# Reading a nanobody interface on Cmr5, mutation by mutation

The starting design was a 113-residue nanobody (VHH) set against a largely helical, glutamate-rich face of Cmr5, a CRISPR type III-B/RAMP module-associated protein from Blautia. All structures and binding effects here came from computation, with nothing measured.

Target: MKNNEKFQTDVEMVPKALRDQAQTREPEEEAIGLYRKFTTTKQEPVRLAAALRGFFLPEAEDQEKEAYGIYLKSRIRPAVEALIDGDDVEKLEELESLGWLDGKNLDSFIRIARQKQKNAALVWFLHLKKEKNGFKDRDFSL

Starting nanobody: QVQLVESGGGLVQPGRSLRLSCAASGYDISRARVAWYRQAPGKQRELVASIFRLGGPKYADSVKGRFTISRDNGKNTVYLQMNSLKPEDTAVYYCNVSPYNYWGQGTQVTVSS

Co-folded model of the target and the binder:
């Protein structure tokens, strides 16, 4: 109980700290700072948050986005769960557009979104499940 | 080699309409998030509209009800229909495909009497 409550508090504080850093006046300086944090931090929740913020930041350089992408793809389940926590349908759909979300974990993500009352994410996952079932019916491995 | 080419900009009077096009080559945009950004002189680039495959279109508050983003996957093209144009819509409009940030060169829209 106590450890779980402390862990939840730490997770919620990480996005806030990154939001405060992201309020810098120069987007390019934000991109540099995010990448430095991503590469140097020893805390995985901080690394994940930095990667999620940096990967979608238009000012990030191509090599930085590639590094973020490799990391996020290898950690796709925690990445999707973090986006569910933020009810961030836009980023969820962007990851799906890259082919990084197969159907294997879809029911688990639906359960998590429902339990956490993340309604936009829940509706989005339900639409994705319906599409993939229909897509499988029409898209026979050609 | 990915290319995004914007077209359809121009000089128009307030209250008139323009339709911008973003034609993509070297990349299939049918499943991508495609967005229009604009940048007025001396201002930061701002998101105007975006379109997702499942999530549908989204708009900046300043253009809601006046602008419509749409996509034609058969032409690998995204459109921005801009109605009831105002002088404050004057900017260079850029097409963007995320998250790997493909950008076009931009098309100028000038709304002036």
């Amino acid at each position: 109980m106590k450890n779980n409550e402390k862990f939840q508090t730490d997770v919620e504080m990480v996005p806030k700290a990154l939001r405060d850093q992201a309020q810098t006046r120069e987007p390019e300086e934000e991109a540099i700072g995010l990448y430095r944090k991503f590469t140097t931090t020893k805390q995985e929740p901080v690394r994940l948050a930095a990667a999620l913020r940096g990967f979608f930041l238009p000012e990030a350089e191509d090599q930085e986005k590639e590094a973020y992408g490799i990391y996020l793809k290898s950690r796709i389940r925690p990445a999707v769960e973090a986006l569910i926590d933020g009810d961030d349908v836009e980023k969820l759909e962007e990851l799906e557009s890259l082919g990084w979300l197969d159907g294997k974990n879809l029911d688990s993500f639906i359960r998590i979104a429902r339990q956490k009352q993340k309604n936009a994410a829940l509706v989005w996952f339900l639409h994705l499940k319906k599409e993939k079932n229909g897509f499988k019916d029409r898209d026979f491995s050609l | 080699q990915v290319q995004l080419v914007e077209s359809g900009g121009g000089l128009v009077q307030p209250g008139r309409s323009l339709r911008l096009s973003c034609a993509a080559s070297g990349y299939d945009i049918s499943r991508a998030r495609v967005a229009w950004y604009r940048q007025a002189p001396g201002k930061q680039r701002e998101l105007v509209a975006s379109i997702f495959r499942l999530g549908g279109p989204k708009y900046a508050d300043s253009v809601k009800g006046r602008f419509t983003i749409s996509r034609d996957n058969g032409k690998n093209t995204v459109y921005l229909q801009m109605n009831s144009l105002k002088p404050e819509d004057t900017a260079v409009y850029y097409c963007n495909v995320s998250p790997y940030n493909y950008w076009g060169q931009g098309t100028q829209v000038t709304v002036s009497s």

Numbering is sequential along each chain, with no antibody scheme applied. In CDR1, Arg31 and Arg33 formed salt bridges with target Glu96 and Glu94. CDR2 residues 52 to 55 gathered around target Glu93, while CDR3 residues 98 to 101 reached target Phe55, Phe56, Pro58, Lys65, Glu94 and Leu98.

Each round mutated the best nanobody so far, called the parent sequence.

## Round 1: p.Leu54Ile

In the p.Leu54Ile variant, predicted recognition of the target was improved over the starting design. This CDR2 residue kept its backbone hydrogen bond to target Glu93 and its packing against Glu93 and Trp124, but traded target Leu128 for His127. Isoleucine is just as hydrophobic as leucine and branches closer to the backbone, so the benefit was probably one of shape. The variant became the parent sequence.

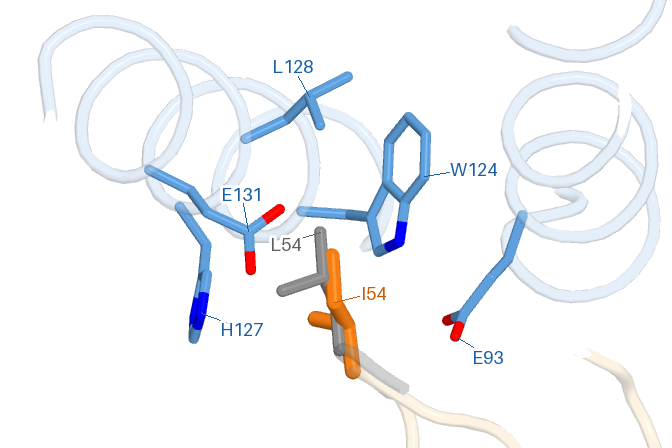
p.Leu54Ile beside target Glu93, Trp124, His127 and Leu128, with the old side chain gray, the new one orange and target residues blue. Each close-up shows one of several predicted models, with close polar atoms joined by dashes; the text counts only contacts that most of the models share.

## Round 2: p.Arg53Ala

p.Arg53Ala in CDR2 strongly disfavored predicted binding. Arginine had formed salt bridges with target Glu96 and Glu131, plus a backbone hydrogen bond to Glu93. With alanine, no reliable binding arrangement emerged, suggesting that the long, positive side chain anchored the loop. Arg53 stayed.

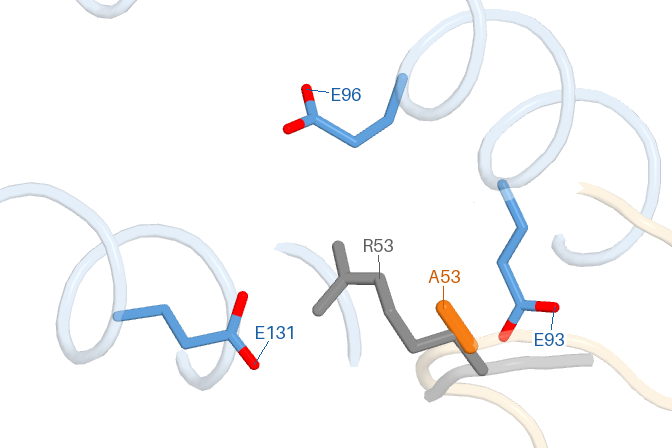
p.Arg53Ala with target Glu93, Glu96 and Glu131.

## Round 3: p.Ser98Asp

As a result of p.Ser98Asp, much predicted affinity was lost. The CDR3 serine had hydrogen-bonded to target Glu94, whereas the aspartate variant could not be placed with confidence. Repulsion between neighboring carboxylates was the likely cause, and serine was retained.

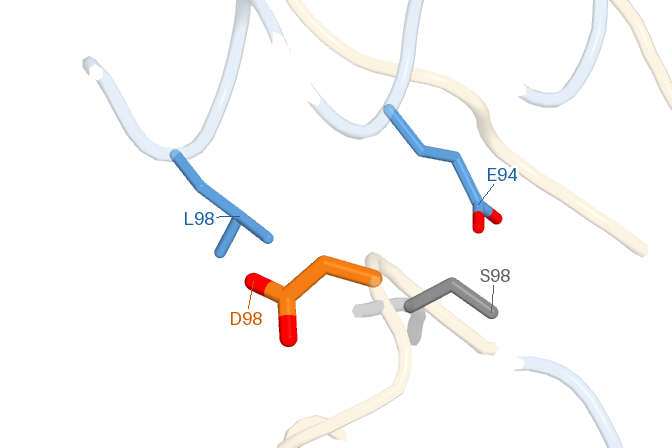
p.Ser98Asp near target Glu94 and Leu98.

## Round 4: p.Arg33Val, p.Phe52Tyr and p.Asn101Gln

In the variant combining p.Arg33Val, p.Phe52Tyr and p.Asn101Gln, modelled recognition was better than in the parent sequence. Val33 in CDR1 gave up the salt bridge to target Glu94 but packed against both Glu93 and Glu94. Tyr52 in CDR2 still lay against target Glu90 and Glu93, and added a hydrogen bond to Glu94, something phenylalanine's side chain cannot offer. Gln101 in CDR3 stayed against target Pro58 and Lys65 but lacked asparagine's hydrogen bond to the Pro58 backbone.

Elsewhere, nanobody Ile54 picked up target Leu128, and Arg31 lost its bridge to target Glu96. The gain could not be assigned to any one mutation, and all three were carried forward.

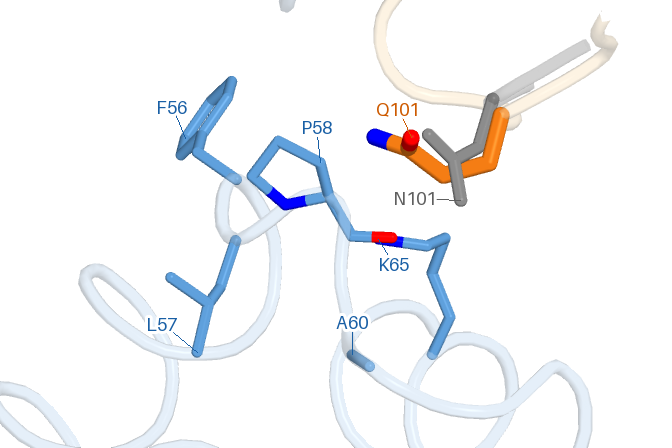
p.Asn101Gln among target Phe56, Leu57, Pro58 and Lys65.

## Round 5: p.Tyr52Asn

p.Tyr52Asn in CDR2 heavily disfavored computed binding. Tyrosine had covered target Glu90 and Glu93 while hydrogen-bonding to Glu94, and the variant had no convincing placement. Asparagine can also hydrogen-bond, but presumably lacked the reach and broad surface of the ring. Tyr52 remained.

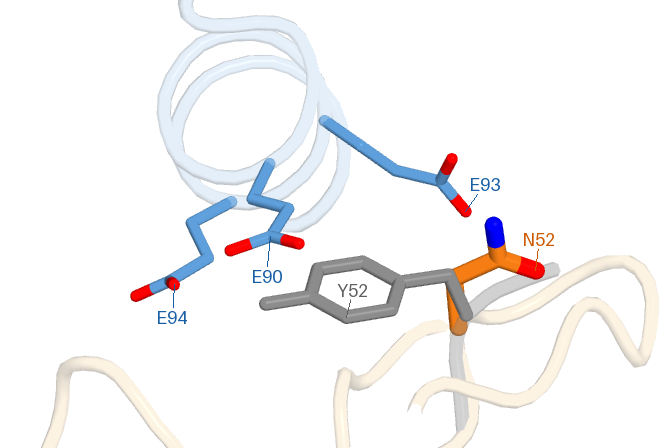
p.Tyr52Asn overlaid on the parent's pose, with target Glu90, Glu93 and Glu94.

## Round 6: p.Arg31Ile, p.Arg53Lys and p.Pro99Ala

With p.Arg31Ile, p.Arg53Lys and p.Pro99Ala together, expected affinity fell sharply. In the parent sequence, Arg31 only grazed target Ser97, Arg53 bridged target Glu96 and Glu131, and Pro99 in CDR3 nestled against target Phe55, Phe56 and Leu98. The variant yielded no trustworthy complex and was dropped. Lysine keeps the charge without arginine's forked tip, and alanine lacks proline's rigid ring, but the individual effects could not be separated.

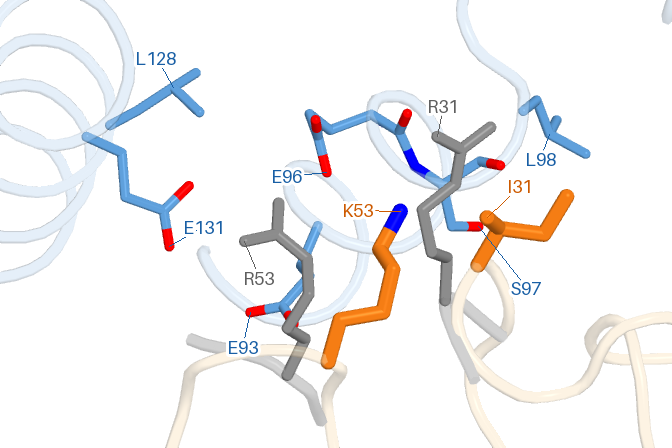
p.Arg53Lys and p.Arg31Ile superposed on the parent's pose, near target Glu93, Glu96, Ser97 and Glu131.

## Round 7: p.Gly55Leu

In the p.Gly55Leu variant, predicted recognition surpassed that of the parent sequence. Glycine had offered only a backbone hydrogen bond to target Glu93. Leucine kept it and added packing against target Val89, Glu90, Glu93 and Trp124, apparently filling unused nonpolar space beside CDR2. Nanobody Arg31 also regained its bridge to target Glu96, and nanobody Lys58 settled against target Glu90. This became the new parent sequence.

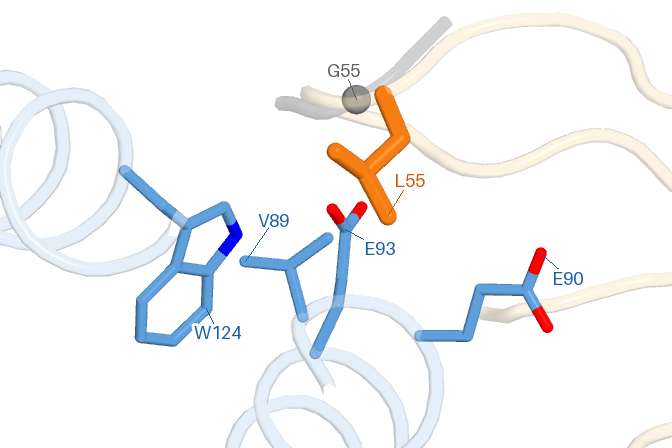
p.Gly55Leu with target Val89, Glu90, Glu93 and Trp124.

## Round 8: p.Ile54Ser

p.Ile54Ser in CDR2 greatly disfavored modelled binding. Isoleucine had rested on target Glu93, Trp124 and His127, while the serine variant found no dependable position. A small, polar side chain probably left those target rings uncovered, which fit with both leucine and isoleucine being accepted here. Ile54 was kept.

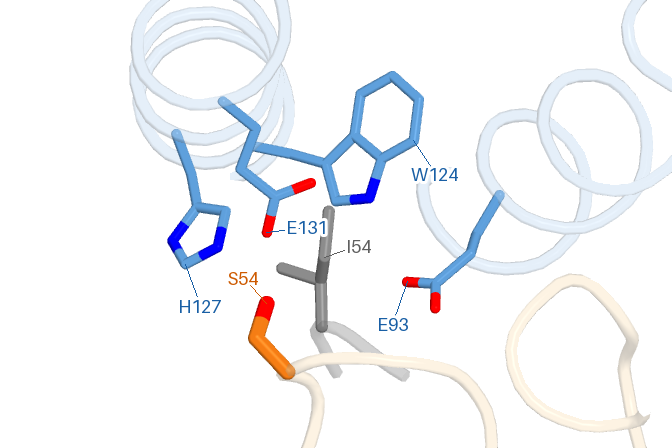
p.Ile54Ser laid onto the parent's pose, beside target Glu93, Trp124 and His127.

## Round 9: p.Tyr100His

As a result of p.Tyr100His, predicted affinity was neither appreciably gained nor lost. The CDR3 tyrosine had leaned on target Leu98. Histidine instead met target Phe56, Leu57 and Pro58, hydrogen-bonding to the Phe56 backbone and, through its own backbone, to Lys65. Nanobody Lys58 meanwhile left target Glu90. The extra contacts brought no clear benefit, so the parent sequence stood.

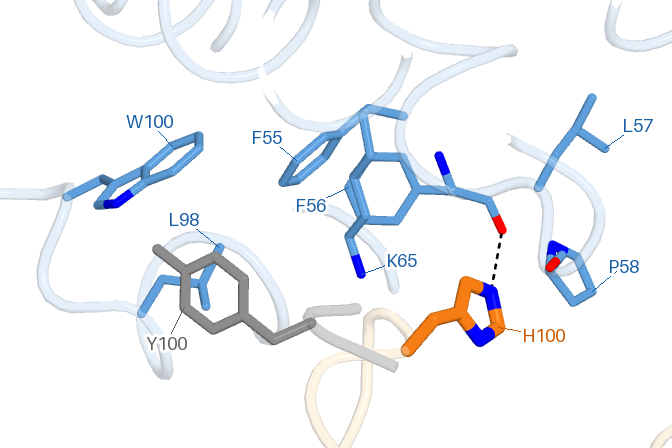
p.Tyr100His among target Phe56, Leu57, Pro58, Lys65 and Leu98.

## Round 10: p.Tyr52Val, p.Tyr100Ile and p.Gln101Asn

In the variant carrying p.Tyr52Val, p.Tyr100Ile and p.Gln101Asn, computed recognition was far poorer than in the parent sequence. Val52 held on to target Glu93 but lost Glu90 and the hydrogen bond to Glu94. Ile100 merely brushed target Leu98, and Asn101 kept target Lys65 without Pro58. Round 5 made position 52 a reasonable suspect, though this combination could not prove it. None of the three was adopted.

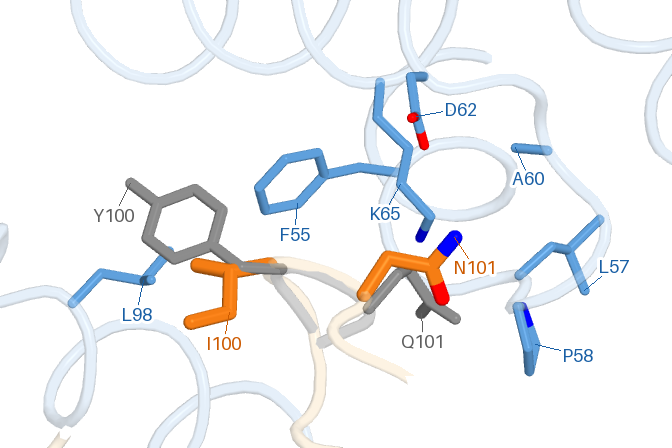
p.Gln101Asn and p.Tyr100Ile near target Pro58, Lys65 and Leu98.

## Round 11: p.Leu55Lys

p.Leu55Lys in CDR2 severely disfavored predicted binding. Leucine's fit against target Val89, Glu90, Glu93 and Trp124 gave way to a complex too uncertain to interpret. Lysine might seem suited to the nearby glutamates, but putting a charge beside valine and tryptophan likely cost more than it returned. Leu55 stayed.

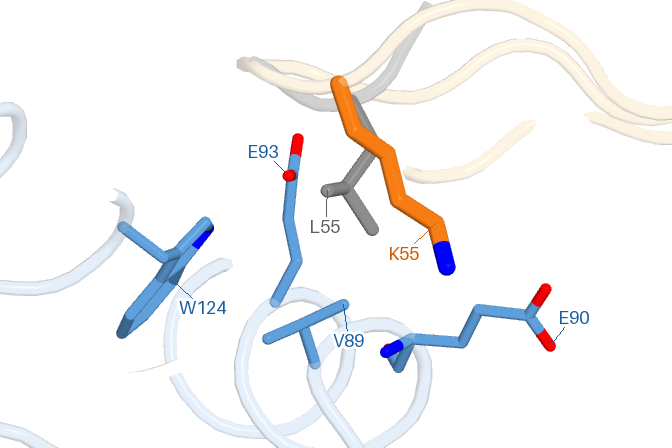
p.Leu55Lys superposed on the parent's pose, with target Val89, Glu90, Glu93 and Trp124.

## Round 12: p.Tyr52Gly, p.Leu55Ser and p.Gln101Glu

As a result of p.Tyr52Gly, p.Leu55Ser and p.Gln101Glu, a great deal of modelled affinity was lost. The mutations removed the ring lying over target Glu90 and Glu93, shrank the side chain against target Val89 and Trp124, and put a negative charge where glutamine had met target Pro58 and Lys65. No credible arrangement was found, and the set was discarded. Reduced CDR2 packing was a plausible cause, although no mutation was tested alone.

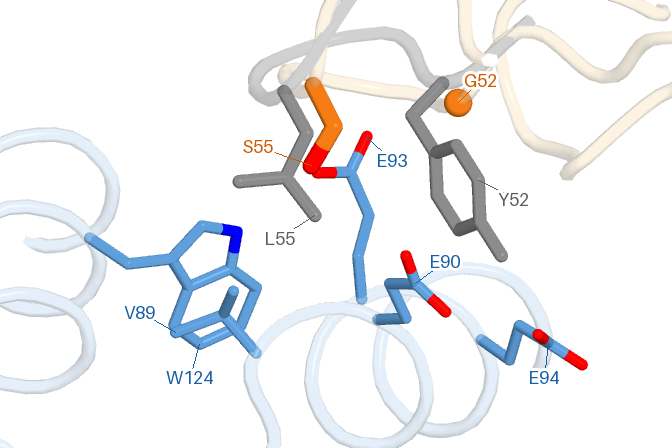
p.Leu55Ser and p.Tyr52Gly overlaid on the parent's pose, near target Val89, Glu90, Glu93, Glu94 and Trp124.

## Round 13: p.Tyr100Val

In the p.Tyr100Val variant, predicted recognition roughly equalled that of the parent sequence. Tyrosine's packing on target Leu98 dwindled to glancing contact with Leu98 and Lys65. Nanobody Arg31 also lost its bridge to target Glu96, and Tyr52 its hydrogen bond to target Glu94. The contacts did not explain why this cost so little, but together with round 9 the result suggested a tolerant position. Tyr100 remained.

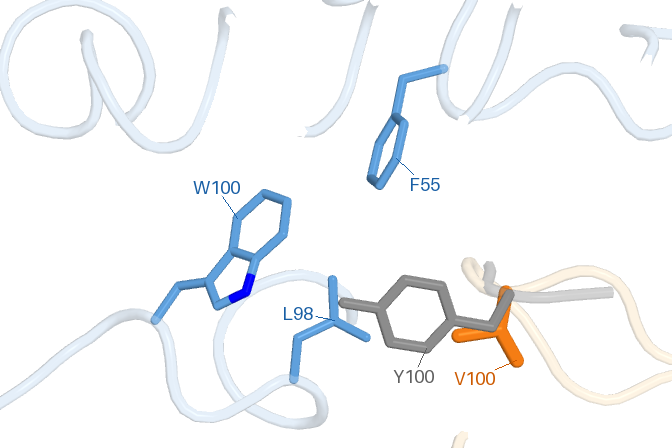
p.Tyr100Val beside target Phe55, Leu98 and Trp100.

## Round 14: p.Tyr52Asn

p.Tyr52Asn, now in a parent sequence containing Leu55, again strongly disfavored computed binding. Without tyrosine's contacts to target Glu90, Glu93 and Glu94, the nanobody could not be reliably positioned. The added leucine packing evidently did not compensate, and the mutation was rejected.

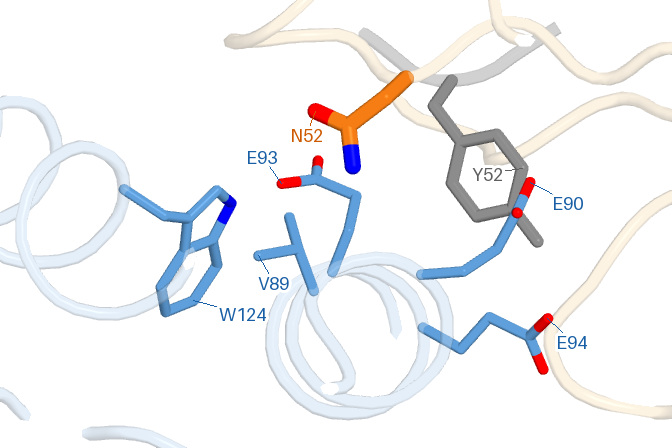
p.Tyr52Asn with target Val89, Glu90, Glu93, Glu94 and Trp124.

## Round 15: p.Tyr52Leu

With p.Tyr52Leu, expected affinity dropped steeply. Leucine still touched target Glu93 but lost Glu90 and the hydrogen bond to Glu94, and nanobody Val33 slipped off target Glu93. Since polar asparagine and nonpolar leucine both fared badly, while the starting phenylalanine was workable, the flat aromatic ring was probably what mattered most. Tyrosine was retained.

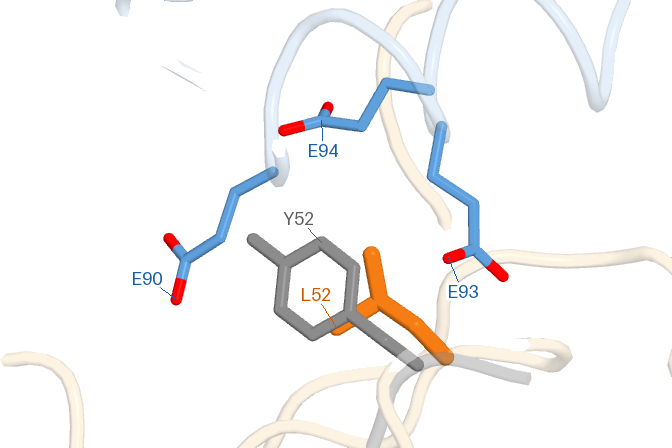
p.Tyr52Leu with target Glu90, Glu93 and Glu94.

## Round 16: p.Gln101Leu

In the p.Gln101Leu variant, modelled recognition was about level with the parent sequence. Glutamine had packed against target Pro58 and Lys65, whereas leucine only skimmed target Lys65 and Leu98. This part of CDR3 seemed to contribute little through its side chain, and Gln101 stayed.

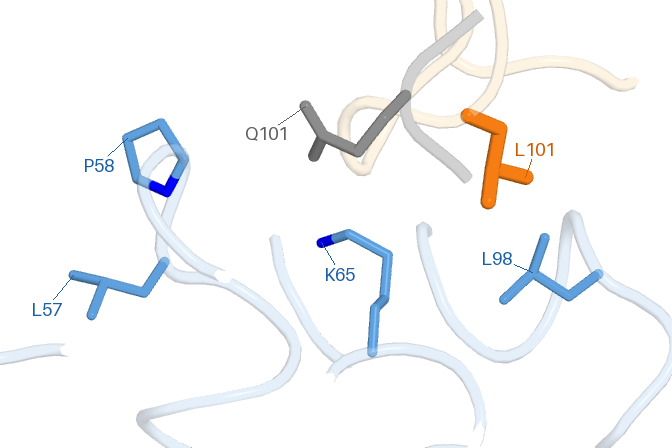
p.Gln101Leu near target Leu57, Pro58, Lys65 and Leu98.

## The final design and what the target wants

The best design was the one from round 7, carrying p.Arg33Val, p.Phe52Tyr, p.Leu54Ile, p.Gly55Leu and p.Asn101Gln. It was predicted to bind far better than the starting nanobody, with a confidently modelled interface. That model also showed salt bridging between nanobody Lys58 and target Glu90, and hydrogen bonding between framework Gln44 and target Glu26.

Final nanobody: QVQLVESGGGLVQPGRSLRLSCAASGYDISRAVVAWYRQAPGKQRELVASIYRILGPKYADSVKGRFTISRDNGKNTVYLQMNSLKPEDTAVYYCNVSPYQYWGQGTQVTVSS

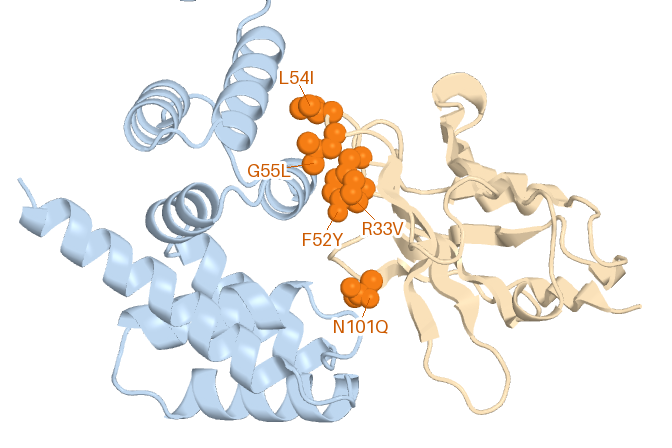
The whole final complex, with the target pale blue, the nanobody pale orange and side chains that differ from the start as orange spheres.

The predictions favored an interface carried by CDR2, with its backbone hydrogen-bonded to target Glu93. They favored an aromatic ring at nanobody position 52, with tyrosine also reaching target Glu94, and arginine at 53 to span target Glu96 and Glu131. Positions 54 and 55 did best with branched hydrophobic side chains, isoleucine and leucine, around target Trp124. In CDR3, positions 100 and 101 tolerated the single substitutions tried, while Pro99 sat on the target's hydrophobic patch but was never tested alone.

The changes to avoid, by these predictions, were losing the ring at 52, truncating Arg53, a small polar residue at 54, and an acid at 98 beside target Glu94. Even on this acidic face, lysine at 55 was disfavored: positive charge appeared useful where it could pair with glutamates, and nonpolar bulk was preferred next to the target's tryptophan.